# Designing a minibinder for a Burkholderia immunity protein

A phenylalanine offers its aromatic ring from a strand of our target, an immunity protein from Burkholderia. A 69-residue helical minibinder is modelled against this patch. Every structure and binding outcome here is a computed estimate, and none has been measured.

Target: MPKTISKQMTAEQQAILMHFTEIGLKWVAGQMSFEEVTRRLGKPEFHSEQIDIIEYAYFPEKVMSISFIFNKLRSTLGKPSIDTFSIEVRDDVRTNIPYERFDRLGLHKVVRGESIDGVRTETADFFYPTGIAQVYGIRPKNSVTFSYRLPLNPDSKFDVYAGFGYLGEWVSESGEWTLNNFRNAVDLRSLTIGRRYLTPEELRQRQQVKRQKYGEMNLCTGMICPETGLWEGWSKNGPTGQFYLEAGRRFPDVRTIPAQVHWYCEHVPGRWMWLKEDDRHKS

Starting binder: LPFLSAISQELQDEIRRRVYDAKSPEEALAWIGEVLAKGNEAQQRAIRYVARKALAFNFGEKAHNRLKP

Modelled complex:
């Protein structure tokens, strides 16, 4: 708990926080470049480069610290990757921002066990009492996290999650530690919006699901390619070559002989199998 | 941030409080110097980060530039 809370955010300061949050969400989602962020918000007031991260920060009204964090250890095309947007409110400032104010962001409240994509499921609840020690009957702390996920295209290589940390009060000592028993959840202390990059295994599983789906369609020469990506052509004697093919185009004939066996061969009608998404131009 | 694990959360909070309550950058820098003198290299890196960010927050760019990254 903060030692002193001596003042409240003005309506203008609340609006600034909401505006930065909207921009931060777009940045994390890949919908706004950092160059556009700085064009809209101005030059960052703080810059730090460490071995593992790059941070740019803003300190609006000196009541909150807003950070844009890149990961240097995870790079794409030699560039640090987008990692985390966060806001931390000065400990002597009460925000008076109900969590419902964020409903306009288009976030989905996470529900434990809910399917993300038929293969993965949510592992967290929307309402998470922070620092709970319920095992020993200890009263939980007055802080909670409201957890969200941003819906993205099914082809995204990452998920976007948001957590909004609040202070409030528990009403019932004998009751359940639920949202209905948590009062005055209007004191936002921090928020984080970050990327969770899919693991290599999760990406492989996505491709396997697609390979099975498209394999059931029995896709052959002359049929319409359903999705841009890397496809493998199969002759009667097995696979003979891999090619990037474009959605909406018709599947071509396949090689009759693998290229490593002979550079030239006849092409004949054949079967096409999905291998992976086209990521040659994605960052 | 992994490099911050070199110092306790309590120390991080104290650094911020000392900077935020200081009347001038000079007052904060004096205390920060004393804390730096007690730390090893990893601790000093973490202390400088927390202090520089707090100085930039409370006093602006010129103040934090008086402390190396």
């Amino acid at each position: 708990m903060p030692k002193t809370i001596s003042k409240q955010m003005t309506a203008e300061q609340q609006a600034i926080l909401m505006h930065f949050t909207e921009i931060g969400l777009k940045w994390v989602a890949g919908q706004m470049s950092f160059e556009e962020v700085t064009r809209r918000l101005g030059k960052p007031e703080f810059h730090s480069e460490q071995i593992d991260i790059i941070e740019y920060a803003y300190f609006p009204e000196k009541v909150m610290s807003i950070s844009f964090i890149f990961n240097k250890l995870r790079s794409t095309l030699g560039k640090p990757s987008i990692d985390t947007f966060s806001i931390e409110v000065r400990d002597d400032v009460r925000t008076n921002i109900p969590y419902e104010r964020f409903d306009r962001l288009g976030l989905h409240k996470v529900v434990r066990g809910e399917s993300i994509d038929g293969v993965r499921t949510e592992t967290a609840d929307f309402f998470y009492p922070t620092g709970i020690a319920q095992v020993y009957g200890i009263r939980p702390k007055n802080s909670v996290t409201f957890s969200y996920r941003l819906p993205l295209n099914p082809d995204s290589k990452f998920d976007v999650y948001a957590g909004f940390g609040y202070l409030g009060e528990w009403v019932s000592e004998s009751g359940e530690w639920t949202l209905n028993n948590f009062r005055n959840a209007v004191d936002l202390r921090s928020l984080t919006i970050g990327r969770r990059y899919l693991t290599p295994e999760e990406l492989r599983q996505r491709q396997q699901v697609k390979r099975q789906k498209y394999g059931e369609m029995n896709l052959c020469t002359g049929m319409i390619c359903p999705e841009t990506g890397l496809w493998e052509g199969w002759s009667k004697n097995g696979p003979t070559g891999q090619f990037y093919l474009e959605a909406g185009r018709r599947f071509p004939d396949v090689r009759t002989i693998p290229a490593q066996v002979h550079w030239y061969c006849e092409h004949v009608p054949g079967r096409w199998m999905w291998l992976k998404e086209d990521d040659r131009h994605k960052s | 941030l992994p490099f911050l694990s070199a110092i306790s959360q309590e120390l991080q909070d104290e650094i911020r409080r000392r900077v935020y309550d200081a009347k001038s950058p000079e007052e904060a820098l004096a205390w920060i110097g004393e804390v730096l003198a007690k730390g090893n290299e990893a601790q000093q890196r973490a202390i400088r980060y927390v202090a520089r960010k707090a100085l930039a927050f409370n006093f602006g760019e010129k103040a934090h530039n008086r402390l190396k990254p």

That phenylalanine is the target's Phe46. The binder's helix 4 lies across it and the neighbouring strands, while the binder's N-terminus reaches the target's Gln50 and Ile53. Each step changes the binder and is compared with the reference, the best design so far.

## Helix 4 and the target's strands

Q: Would you expect Tyr49→Leu to make a better or a worse binder?

A: A worse one, by prediction. In helix 4, Tyr49 rests against the target's Phe46 and Ser48 and hydrogen-bonds to its Glu55. Leucine, with no ring or hydroxyl, only grazes the surface, and the binder shifts. New contacts elsewhere apparently fail to compensate.

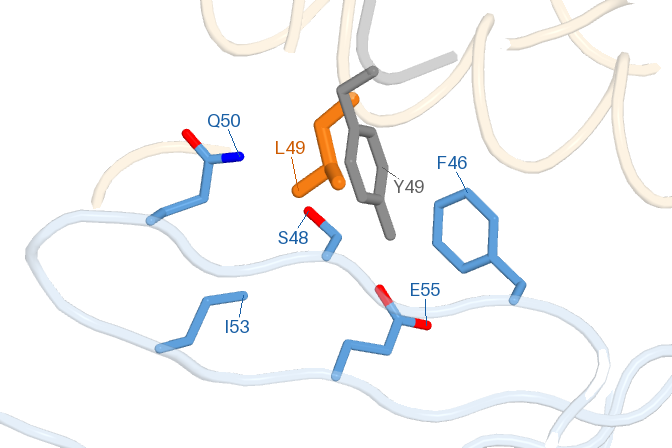
Tyr49→Leu near the target's Phe46, Ser48 and Glu55, with the old side chain gray, the new one orange and target residues blue. Only one of the repeated predictions is pictured each time, with dashes for its possible hydrogen bonds; a bond that most other predictions lack is treated as absent in the text.

Q: Is Arg45→Lys + Arg52→Ile predicted to strengthen or weaken binding?

A: To weaken it. Both sit in helix 4. Lys45 brushes the target's Gln50 as arginine did, and Ile52 gains contact with its Phe46, but the binder's Tyr49 loses its packing against Phe46 and Ser48. That loss may be the cost, though neither change can be singled out.

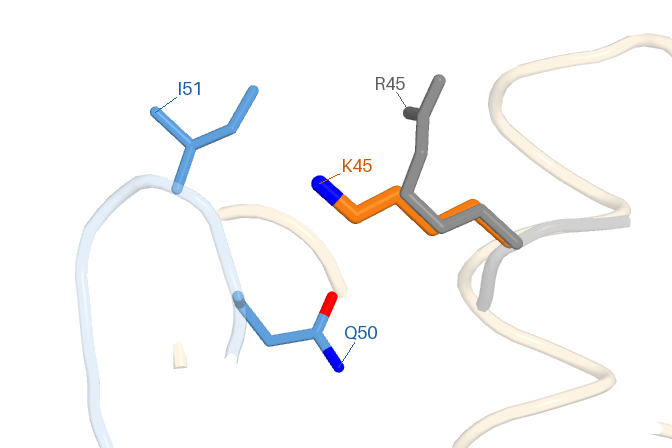
Arg45→Lys beside the target's Gln50 and Ile51.

## Helices 2 and 3

Q: What happens to binding with Arg17→Gln?

A: It likely stays put. Neither side chain makes lasting contact with the target from this helix 2 position, so the charge seems dispensable. The reference stands.

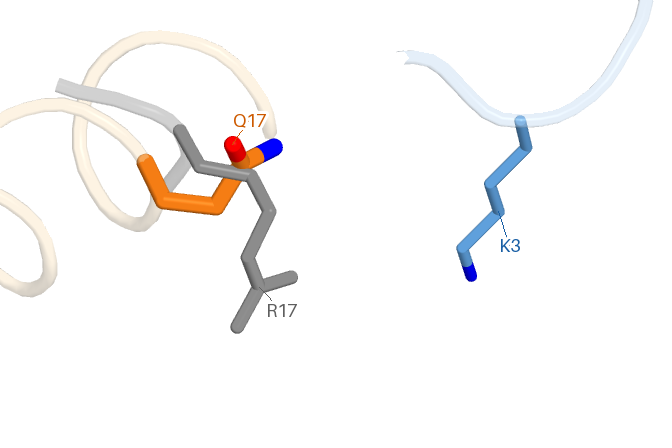
Arg17→Gln with the target's Lys3.

Q: Should Tyr20→Phe + Glu26→Asp go into affinity maturation?

A: Yes; the pair is predicted to boost binding, and it enters the reference. Position 20 in helix 2 loses a hydroxyl, and position 26 in helix 3 gets a shorter acid. Neither touches the target steadily before or after, so contacts cannot explain the gain or apportion credit.

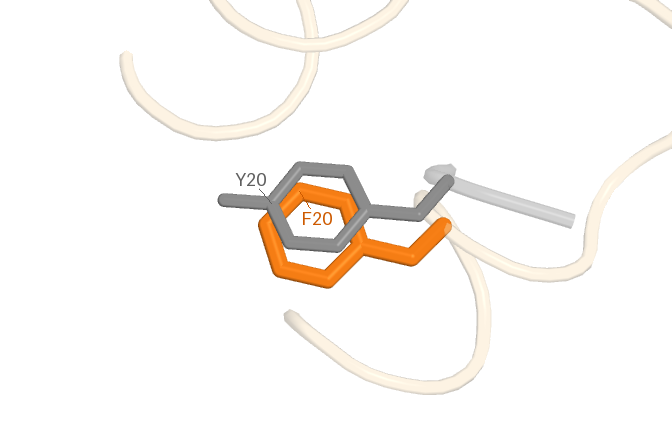
Tyr20→Phe, with no target residue close enough to draw.

## Helix 4 and the C-terminal loop

Q: Does Arg45→Tyr make a better or a worse binder?

A: A far worse one, the model suggests. Arginine only skims the target's Gln50, whereas tyrosine presses against it and adds a hydrogen bond. These contacts do not account for the drop: a closer fit at one spot need not improve the whole.

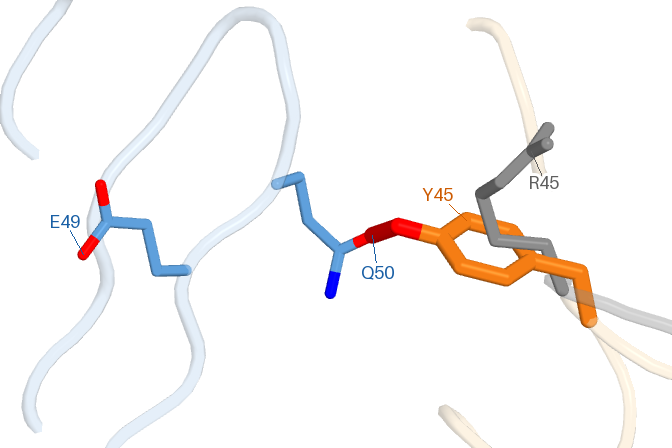
Arg45→Tyr beside the target's Glu49 and Gln50.

Q: Is Lys53→Glu predicted to strengthen or weaken binding?

A: To weaken it greatly. From helix 4, Lys53 lies against the target's Phe46 and Phe59, forms a salt bridge with Glu55 and hydrogen-bonds to Ser67. With glutamate, the model finds no convincing placement for the binder. Presumably the positive charge is needed, and setting one acid beside another adds repulsion.

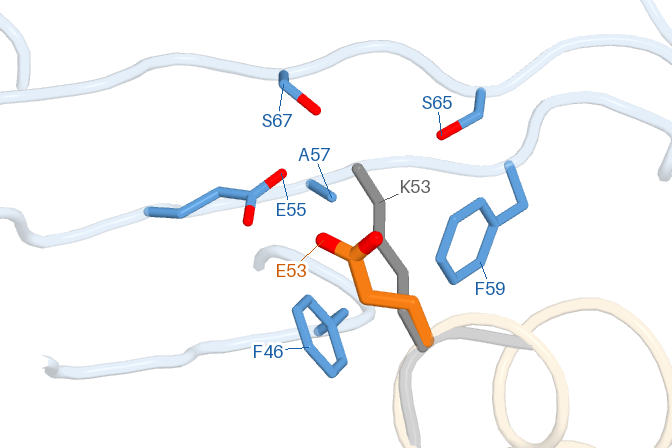
Lys53→Glu, laid onto the earlier design's pose, among the target's Phe46, Glu55, Phe59 and Ser67.

Q: What does Leu67→Val do to binding?

A: Likely very little. Both residues stay clear of the target in the binder's C-terminal loop, and the reference keeps leucine.

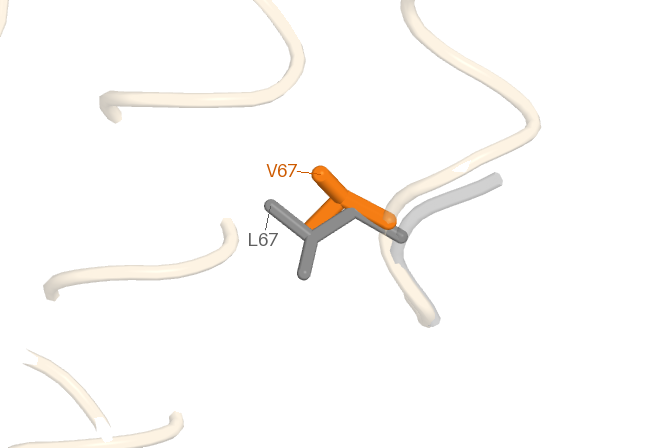
Leu67→Val, with no target residue near enough to show.

Q: Is Lys53→Gln + Ala56→Asp worth taking forward?

A: No; predicted binding falls sharply, and the binder's position becomes uncertain. Glutamine cannot make lysine's salt bridge with the target's Glu55. Aspartate brings a charge one helical turn along, where alanine nestles against the target's Phe46 and Phe59. Either change could be responsible, or both.

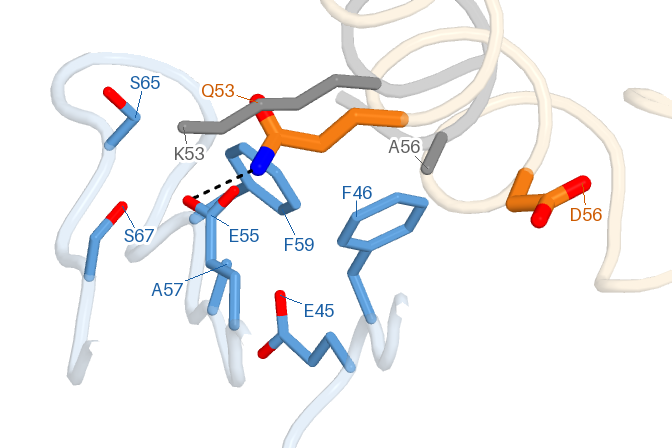
Lys53→Gln + Ala56→Asp near the target's Phe46, Glu55, Phe59 and Ser67.

Q: How would you judge Tyr49→Arg, better or worse?

A: Worse, as modelled. Arginine reaches the target's Gln50 and forms a salt bridge with Asp52, abandoning tyrosine's contacts with Phe46, Ser48 and Glu55. The binder's Phe3 also loses the target's Gln50, although its Phe20 gains Asp92. As with leucine, nothing seems to replace a ring that both packs and hydrogen-bonds.

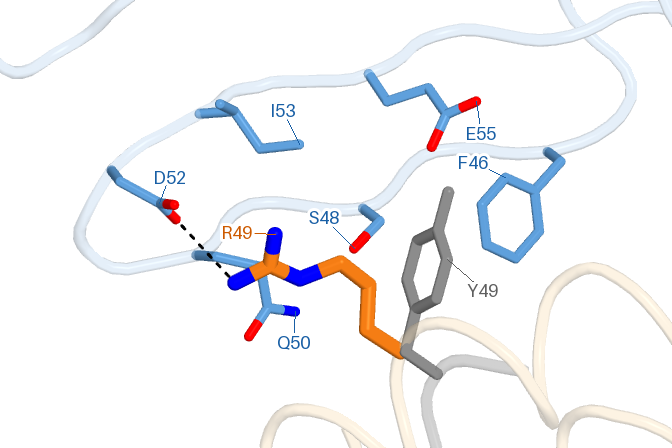
Tyr49→Arg among the target's Phe46, Ser48, Gln50, Asp52 and Glu55.

## The chain ends and helix 4

Q: Is Leu1→Met expected to strengthen or weaken binding?

A: To strengthen it, so Met1 joins the reference. Both residues lean on the target's Ile53. The binder's Pro2 now meets the target's Asp52, while its Ala56 loses Phe46. Methionine's longer, flexible chain may let the N-terminus settle more comfortably.

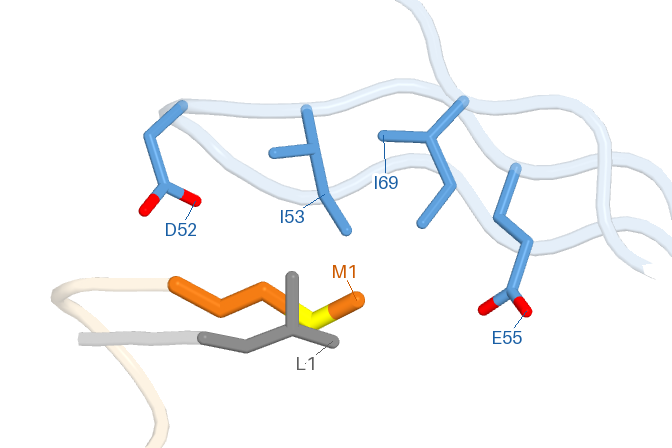
Leu1→Met near the target's Asp52, Ile53, Glu55 and Ile69.

Q: What happens to binding with Tyr49→Lys + Lys53→His?

A: It likely drops steeply, and no reliable binding arrangement emerges. Both original residues engage the target's Phe46 and Glu55. Lysine lacks tyrosine's ring, and histidine is short and mostly uncharged, so moving the charge along the helix appears to be no substitute. Their separate effects are unknown.

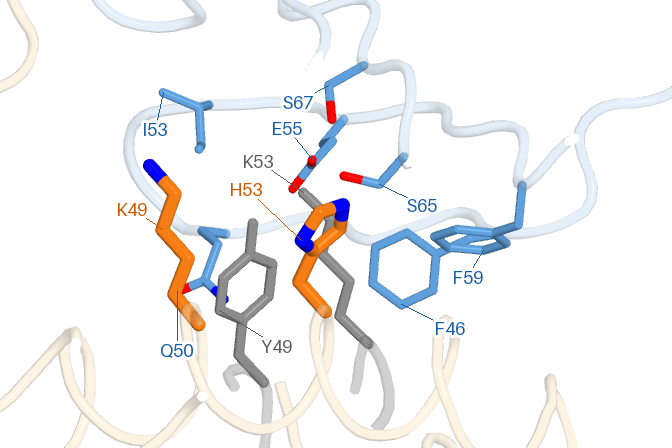
Tyr49→Lys + Lys53→His near the target's Phe46, Glu55, Phe59 and Ser67.

Q: Should Phe3→Ile be adopted?

A: No; it is predicted to undermine binding. In helix 1, Phe3 lies against the target's Gln50 and Ile53, and its backbone hydrogen-bonds to Asp52. Isoleucine keeps only Gln50, perhaps because its smaller, branched side chain cannot span this loop edge.

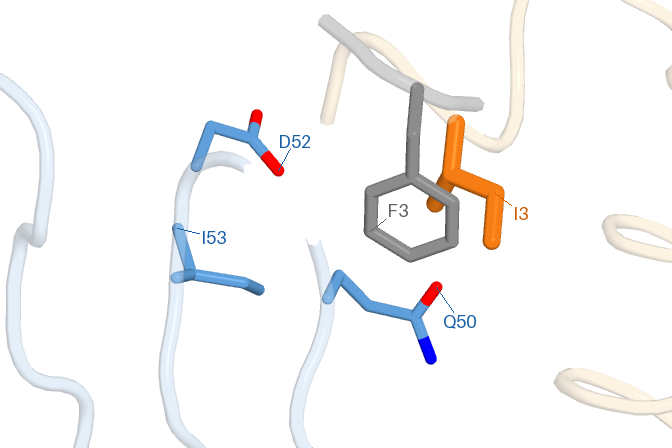
Phe3→Ile beside the target's Gln50, Asp52 and Ile53.

Q: Does Pro2→Leu leave us with a better or a worse binder?

A: A better one, by prediction, and it becomes the reference. At the start of helix 1, proline merely touches the target's Asp52, whereas leucine hydrogen-bonds to it through the backbone. Proline has no backbone NH, so the gain may owe more to restoring that donor than to leucine's side chain.

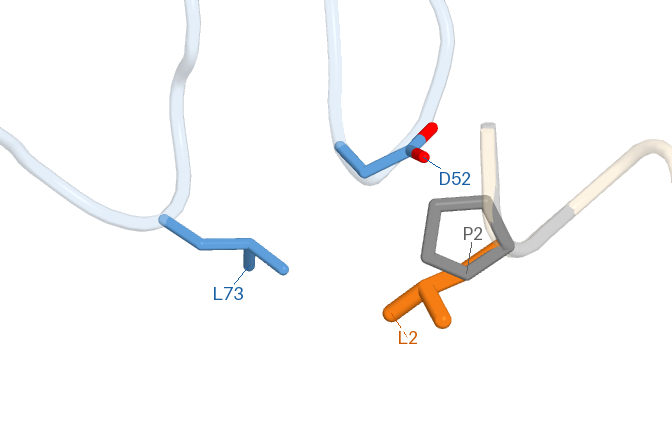
Pro2→Leu near the target's Asp52 and Leu73.

Q: On this reference, is Leu67→Val predicted to strengthen or weaken binding?

A: Neither; predicted binding stays about the same. The loop position still has no steady partner on the target, and leucine remains.

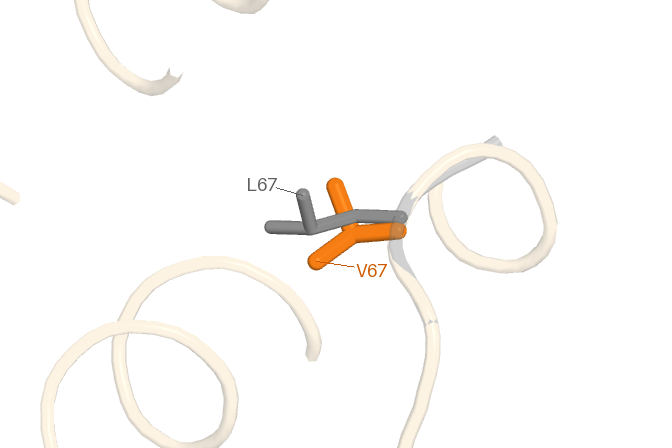
Leu67→Val, with no target residue within drawing range.

## The whole interface

The best design carries Leu1→Met + Pro2→Leu + Tyr20→Phe + Glu26→Asp. Its interface is confidently modelled, and it is predicted to bind far better than the starting binder.

Final binder: MLFLSAISQELQDEIRRRVFDAKSPDEALAWIGEVLAKGNEAQQRAIRYVARKALAFNFGEKAHNRLKP

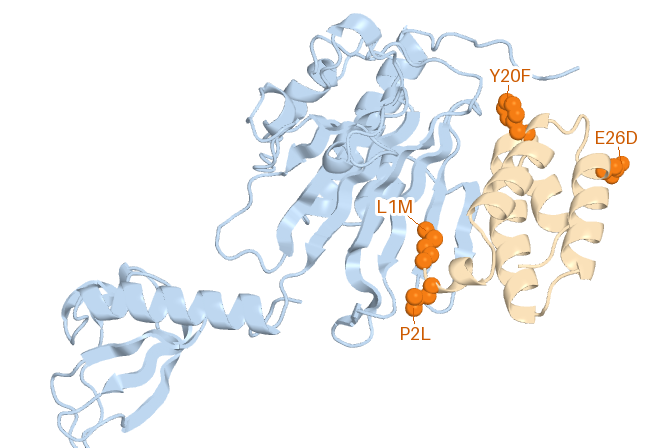
The final complex, with the target pale blue, the binder pale orange and side chains that differ from the start as orange spheres.

The predictions favor a binder centred on helix 4: tyrosine at 49 to meet the target's Phe46, Ser48 and Glu55, and lysine at 53 to lie between its phenylalanines and pair with Glu55. Alongside them, small Ala56 meets the target's Phe59, Phe57 covers Phe59, Lys62 through Ser65 and Arg90, and His64 touches Phe46, though none of these three is tested alone.

At the binder's N-terminus, the predictions favor methionine at 1 against the target's Ile53, a backbone at 2 able to hydrogen-bond to Asp52, and an aromatic ring at 3 across Gln50 and Ile53. The binder's Phe20, carried with Asp26, ends up against the target's Lys3, Arg90 and Asp92. Binder positions 17 and 67 appear tolerant of the changes tried.

The models argue against removing the charge at 53, giving up the rings at 3 or 49, or placing tyrosine at 45, even when a replacement offers a new contact.